Designing a minibinder against a bacterial endonuclease

The site on this bacterial endonuclease mixes several kinds of chemistry in a small space: a strand with exposed backbone groups, a patch of aliphatic and aromatic side chains, and a helical region rich in lysine and arginine. A binder, here 64 residues long, has to cover the greasy surface without stranding polar groups or charges away from water. All structures here are modeled, so every effect on binding is a prediction, not a measurement.

Target sequence: METEDCKGYIYILTTKDNNVLYIGSTVDLKRRLRQHKNGHTIFTHKYHLSKLVWYQEFASISNARIREKQMKKWNRQWKINIINKLNPHWTDLDL

Starting binder: MFYTKEEVLKVAPKAAYVDLQEEPYGFILYLYNEEGIEIDSFEFGAKSKEAGYEIAIELLEEQQ

Structure prediction before any mutation:
Amino acid sequence: METEDCKGYIYILTTKDNNVLYIGSTVDLKRRLRQHKNGHTIFTHKYHLSKLVWYQEFASISNARIREKQMKKWNRQWKINIINKLNPHWTDLDL
Amino acid sequence: MFYTKEEVLKVAPKAAYVDLQEEPYGFILYLYNEEGIEIDSFEFGAKSKEAGYEIAIELLEEQQ
């Protein structure tokens, strides 16, 4: 498997209160989500970054990483807009 | 209570330095390594930069 040429994903995680937005990319979205959900923190659930609210598959992980950098430069409202379009209730997509 | 970049760094052991940037719609917390390369970033809302540091500390504690 060639990591630069394999499929990739961009995803957005948020907290329970929908306040924190985190953008990442990965070749294996289910594995990455398990890592986020199985974190060591049990001190507060308020800031646990584990709710998947948006993702997009790309044919190339290299292109996904380029788009990830672009999306991190977007203002917050643009990120909220793409989430609202796909997932207007901000439910955990839970793969 | 008054929080600073130094206090944020105490809860971000993988980072060499951090930066909290105010944006029109919120804040972005950047983490950088010793080479100045961004290793992570988080975006959130807060009513002031002081509140932003408090949220950044709590958020980073949750990630550990």
């Amino acid at each position: 498997m060639e990591t630069e040429d394999c499929k990739g994903y961009i995803y957005i995680l948020t907290t329970k209160d929908n306040n924190v937005l985190y953008i990442g990319s990965t070749v294996d979205l289910k594995r990455r989500l398990r890592q986020h959900k199985n974190g060591h923190t049990i001190f507060t659930h308020k800031y646990h970054l584990s709710k998947l609210v948006w993702y997009q598959e790309f044919a190339s992980i290299s292109n996904a990483r380029i788009r990830e950098k672009q999306m991190k430069k977007w203002n917050r409202q643009w990120k909220i807009n793409i989430i609202n379009k796909l997932n207007p209730h901000w439910t955990d997509l839970d793969l | 209570m008054f929080y600073t970049k130094e206090e944020v760094l105490k809860v971000a052991p993988k980072a060499a330095y951090v930066d909290l940037q105010e944006e029109p719609y919120g804040f972005i917390l950047y983490l950088y390594n010793e080479e100045g390369i961004e290793i992570d970033s988080f975006e959130f809302g807060a009513k002031s930069k002081e509140a932003g540091y408090e949220i950044a500390i709590e958020l980073l504690e949750e990630q550990q």

In the starting model, the binder's third strand runs alongside the target's Val20 to Tyr22, and its second helix lies against the target's Tyr47 and Leu49. This design is the first lead, and each variant is built on and compared with the current lead.

1. With aspartate in place of the binder's Glu43 and valine in place of Leu59, the variant is expected to be a stronger binder. On the third strand, Asp43 keeps the backbone pairing with the target's Leu21 and the salt bridge to Lys79, and now packs against Leu21 instead of Arg76. On the second helix, Val59 still touches the target's Val20 and Tyr47 but not Leu49, while the binder's Gln63 loses a hydrogen bond to the Tyr47 backbone. Shorter side chains may fit more snugly, though neither can take the credit alone. Both are carried forward.

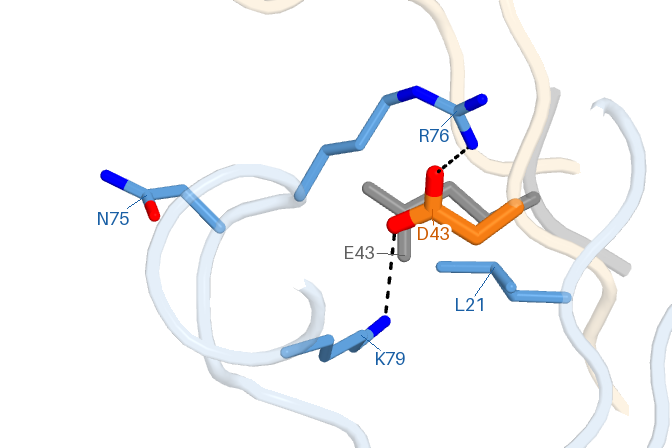
Aspartate in place of Glu43 beside the target's Leu21, Arg76 and Lys79, with the old side chain gray, the new one orange and target residues blue. These views use one predicted model apiece and draw its polar contacts as dashes; only those that persist from model to model count as bonds in the text.

2. Tyrosine in place of the binder's Phe42, with glycine in place of Asp43, comes out far behind in the prediction. The model no longer settles on a reliable complex. In the lead, Phe42 covers the target's Val20, Tyr22 and Leu49, and Asp43 pairs with Lys79. Glycine removes that charge and makes the strand more flexible, a plausible cause, although the two substitutions are not separated here. The lead stands.

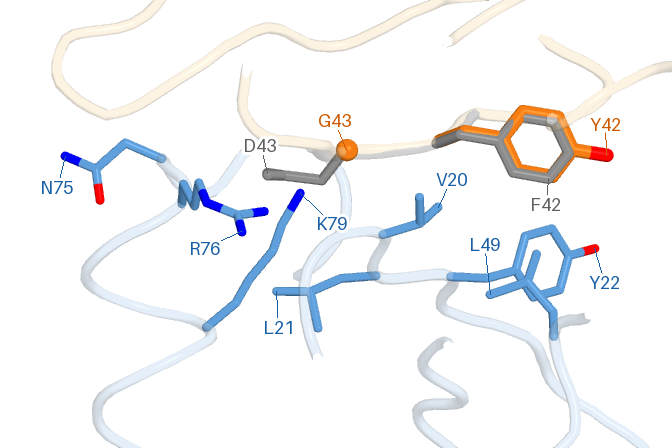
Tyrosine in place of Phe42 and glycine in place of Asp43, overlaid on the earlier pose near the target's Val20, Leu21, Tyr22, Arg76 and Lys79.

3. The binder takes aspartate in place of Glu38 and asparagine in place of Asp40, and predicted binding is much weaker. No dependable pose emerges. Glu38, in a loop, only grazes the target's Lys72 in the lead, whereas Asp40 on the third strand packs against the target's Tyr22 and hydrogen-bonds to it. Neutral asparagine may be a poorer partner for the tyrosine hydroxyl, though the loop change could contribute. Neither is kept.

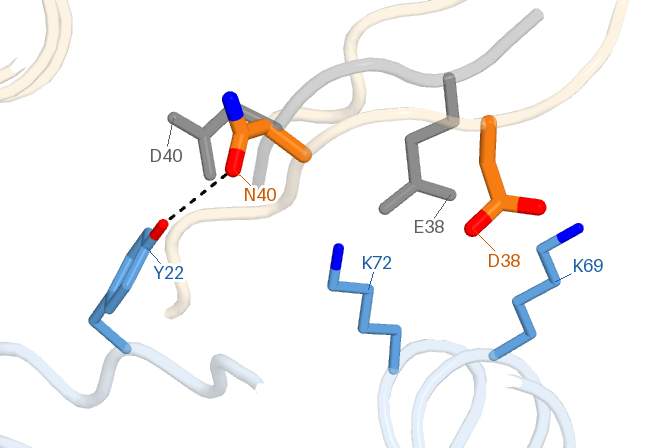
Aspartate in place of Glu38 and asparagine in place of Asp40, with the target's Tyr22, Lys69 and Lys72.

4. Asparagine in place of the binder's Ile28 is expected to give a much weaker binder. Its placement on the target becomes uncertain. Ile28, on the second strand, merely brushes the target's Trp74 and Lys79, so lost contacts explain little. Isoleucine favors strands far more than asparagine does, and the substitution may unsettle the binder's own sheet. Ile28 stays.

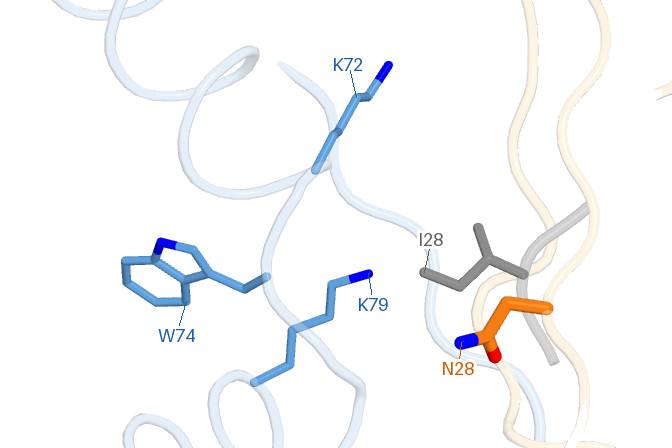
Asparagine in place of Ile28, overlaid on the earlier pose near the target's Lys72, Trp74 and Lys79.

5. Lysine in place of the binder's Gly45 comes out ahead in the prediction. This loop residue, just past the third strand, keeps its backbone hydrogen bond to the target's Asn19 and now also packs against Arg76. Contact with the target's Leu49 passes from the binder's Phe42 to Val59. Charge attraction is an unlikely explanation beside an arginine; added packing or a less flexible backbone seems more plausible. This becomes the current lead.

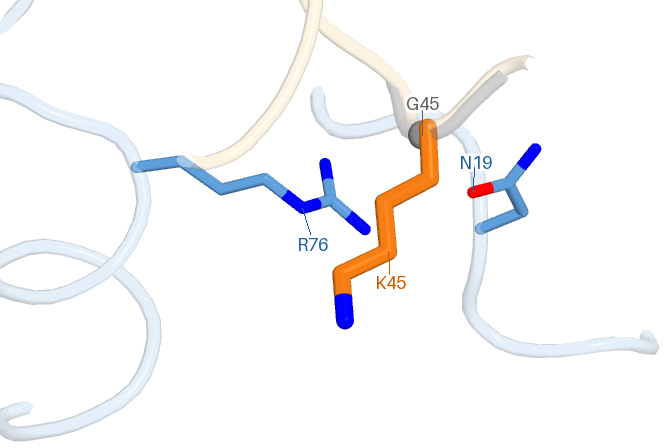
Lysine in place of Gly45, with the target's Asn19 and Arg76.

6. With threonine in place of the binder's Val59, predicted binding is far weaker. Valine sits among the target's Val20, Tyr47 and Leu49, while threonine retains only Leu49. The binder's Gln63 finds a new hydrogen bond to the target's His36, suggesting a shifted pose. Since the two side chains have nearly the same shape, the likely problem is a hydroxyl in a hydrophobic patch. Valine is retained.

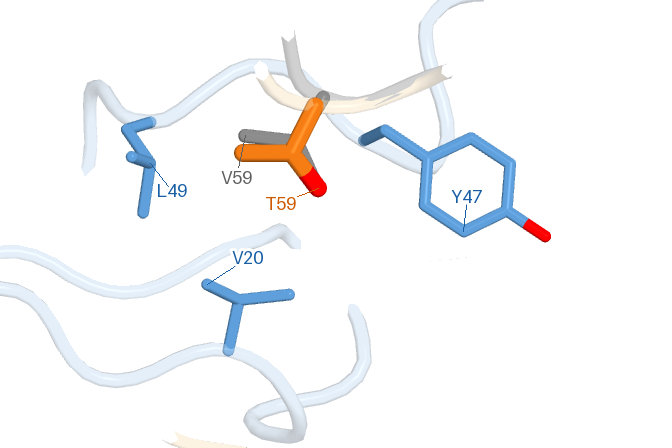
Threonine in place of Val59, with the target's Val20, Tyr47 and Leu49.

7. A variant with tyrosine in place of the binder's Asp43 and tryptophan in place of Glu58 falls far behind in the prediction. It cannot be positioned with confidence. In the current lead, Asp43 forms salt bridges with the target's Arg76 and Lys79, and Glu58 on the second helix rests against the target's Tyr47. Losing the salt bridges probably matters, but either bulky ring could also crowd the interface. Both are discarded.

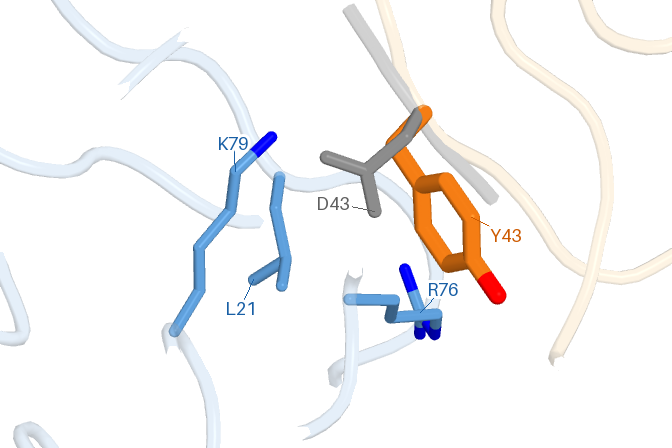
Tyrosine in place of Asp43, overlaid on the earlier pose near the target's Leu21, Arg76 and Lys79.

8. Tyrosine in place of the binder's Phe42, together with lysine in place of Glu58, is expected to make a stronger binder. Tyr42 keeps contact with the target's Val20 and Tyr22 and reaches Leu49 as well. Lys58 packs on the target's Tyr47 as glutamate did, so that contact does not appear to need an acid. The gain cannot be assigned to either alone, but tyrosine is accommodated here, which points to glycine as the main liability in variant 2. Both join the lead.

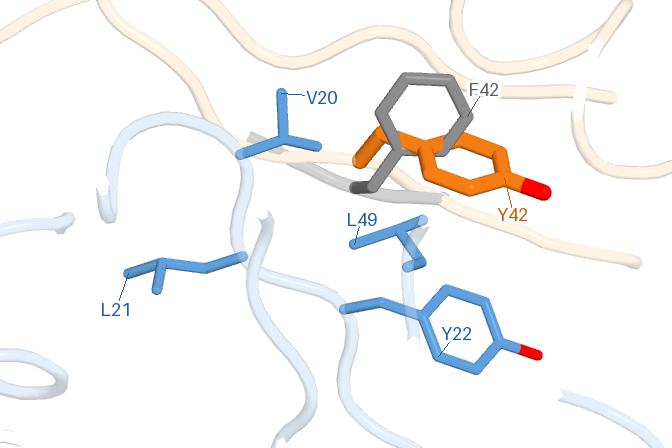
Tyrosine in place of Phe42, with the target's Val20, Leu21, Tyr22 and Leu49.

9. For asparagine in place of the binder's Ile28 and lysine in place of Glu34, predicted binding is weaker. Ile28 has no consistent target contact in this lead, and Asn28 only skims the target's Lys79. Loop position 34 makes no lasting contact in either form. The interface offers no clear explanation, though the result fits the idea from variant 4 that Ile28 supports the fold. The lead is unchanged.

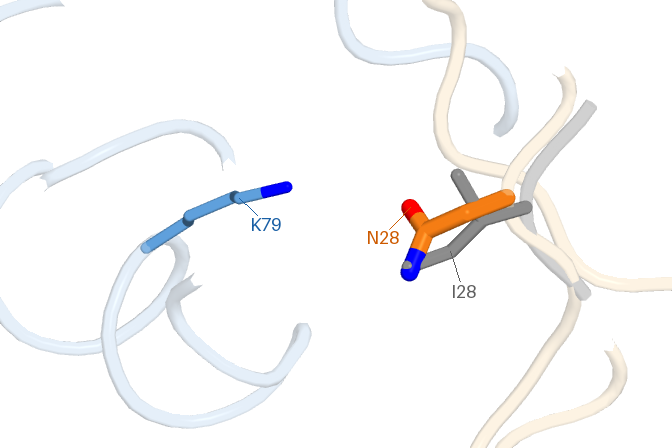
Asparagine in place of Ile28, with the target's Lys79.

10. Isoleucine in place of the binder's Phe44, with alanine in place of Gly52, comes out ahead in the prediction. On the third strand, Ile44 keeps the target's Val20 but releases Asn19. The binder's Lys45 now pairs backbone to backbone with Asn19, and Asp43 packs against the target's Leu21. Some packing disappears: binder Tyr25 with target Asn75, Lys45 with Arg76, and Val59 with Val20. Isoleucine may let the strands align better, while Ala52, without steady target contact, may stabilize the second helix. The pair is carried forward, its separate effects unknown.

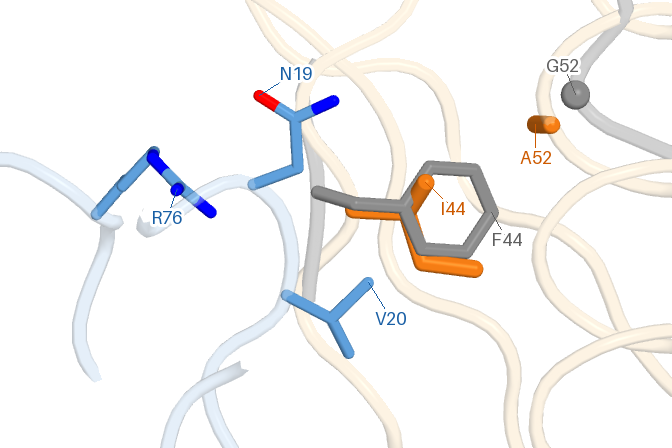
Isoleucine in place of Phe44 and alanine in place of Gly52, with the target's Asn19, Val20 and Arg76.

11. Glutamate in place of the binder's Asp43 and glycine in place of Lys45 are expected to yield a weaker binder. Both restore starting residues, and backbone pairing with the target's Asn19 and Leu21 survives. Glu43 keeps the salt bridge to the target's Lys79 but loses the one to Arg76 and the packing on Leu21, while Gly45 no longer packs on Asn19. This agrees with variants 1 and 5 without showing which reversal costs more. Asp43 and Lys45 remain.

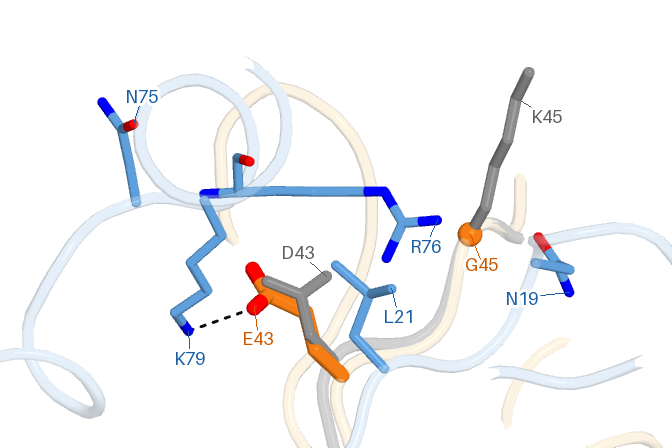
Glutamate in place of Asp43 and glycine in place of Lys45, with the target's Asn19, Leu21, Arg76 and Lys79.

12. With serine in place of the binder's Lys49 and alanine in place of Glu62, predicted binding is about the same. Both lie on the second helix, where position 49 has no regular contact with the target. Ala62 still touches the target's Tyr47 but no longer reaches Phe43, suggesting that this outer contact adds little. The current lead is kept.

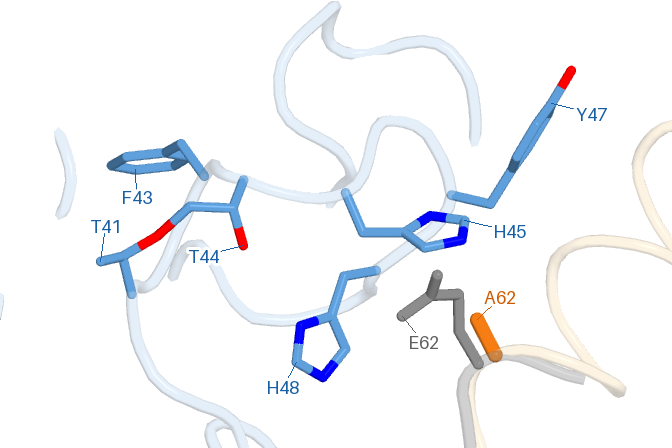
Alanine in place of Glu62, with the target's Phe43, Tyr47 and His48.

13. The variant carrying isoleucine in place of the binder's Tyr30 and arginine in place of Glu38 comes out behind in the prediction. On the second strand, Ile30 loses the tyrosine's faint contact with the target's Lys72 and Lys73. Arg38 grazes Lys72 as glutamate did, but with the opposite charge. Repulsion is a reasonable guess, though such light contacts cannot settle it. Neither substitution is adopted.

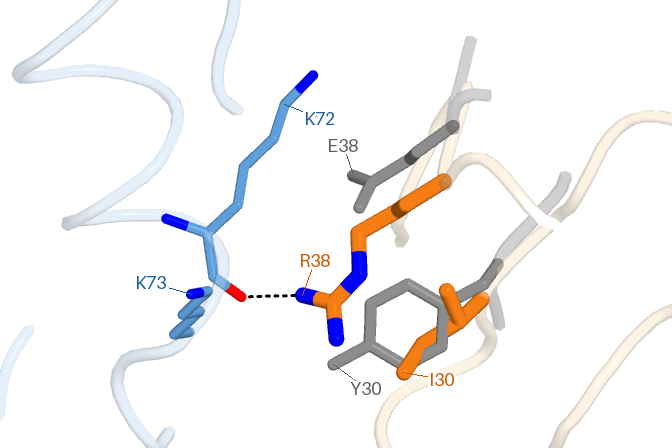
Isoleucine in place of Tyr30 and arginine in place of Glu38, with the target's Lys72 and Lys73.

14. With phenylalanine in place of the binder's Asp40, predicted binding is much weaker. The model finds no convincing arrangement of the chains. The ring cannot reproduce the aspartate's hydrogen bond to the target's Tyr22 and may be too large. Together with variant 3, this suggests a preference for a small, charged acceptor. Asp40 stays.

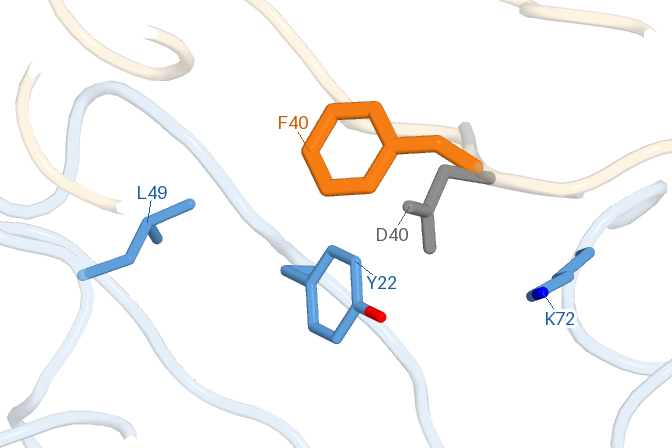
Phenylalanine in place of Asp40, overlaid on the earlier pose near the target's Tyr22, Leu49 and Lys72.

15. Aspartate in place of the binder's Asn33 finishes roughly level in the prediction. Neither residue engages the target consistently from this loop, which probably explains the tolerance. A hydrogen bond appears between the binder's Glu62 and the target's His48, with no evident benefit. The lead does not change.

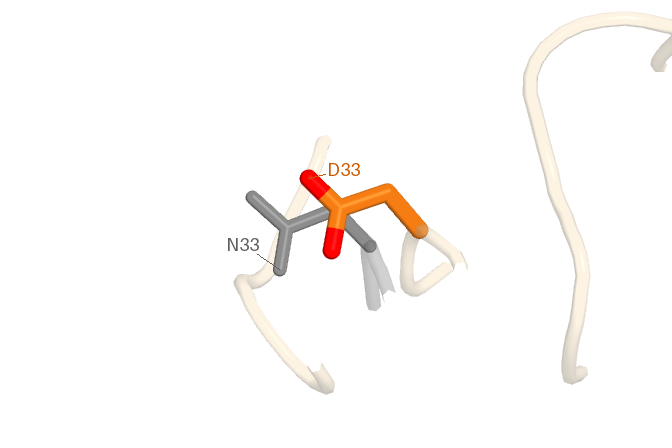
Aspartate in place of Asn33, with no target residue near enough to be drawn.

16. Tyrosine in place of the binder's Ile44 is expected to produce a far weaker binder. Isoleucine packs against the target's Val20, whereas the tyrosine variant has no well-defined pose. Phenylalanine was accommodated here in earlier leads, so the ring alone is an unlikely cause; the hydroxyl may be too polar or reach too far. Ile44 is retained.

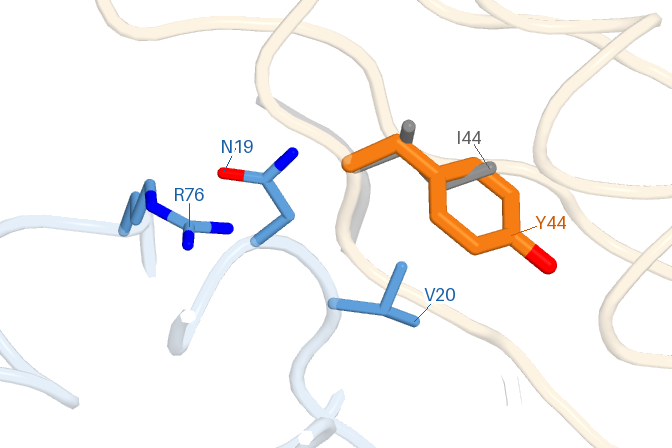
Tyrosine in place of Ile44, overlaid on the earlier pose near the target's Asn19, Val20 and Arg76.

The best design overall is variant 10, which has a confidently modeled interface and is expected to be a much stronger binder than the start. Its substituted residues are Tyr42, Asp43, Ile44, Lys45, Ala52, Lys58 and Val59.

Final binder: MFYTKEEVLKVAPKAAYVDLQEEPYGFILYLYNEEGIEIDSYDIKAKSKEAAYEIAIKVLEEQQ

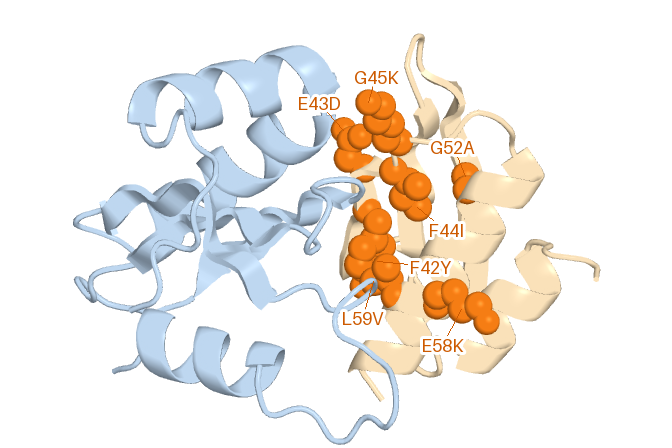
The final complex, with the target pale blue, the binder pale orange and side chains that differ from the start as orange spheres.

The predictions favor a binder whose third strand and following loop pair with the target's backbone at Leu21 and Asn19. On that strand, they favor aspartate at 40 for the target's Tyr22, an aromatic at 42 over Val20, Tyr22 and Leu49, a short acid at 43 for Arg76 and Lys79, and a nonpolar residue such as isoleucine at 44 against Val20. Lysine is preferred to glycine at binder position 45. On the second helix, position 59 should be hydrophobic to meet the target's Tyr47 and Leu49, while 58 and 62 appear more tolerant.

The models argue against hydroxyls at binder positions 44 and 59, phenylalanine at 40 and asparagine at 28. On the less direct evidence of paired substitutions, they also disfavor removing the negative charge at 40 or 43, or placing a positive one beside the target's Lys72.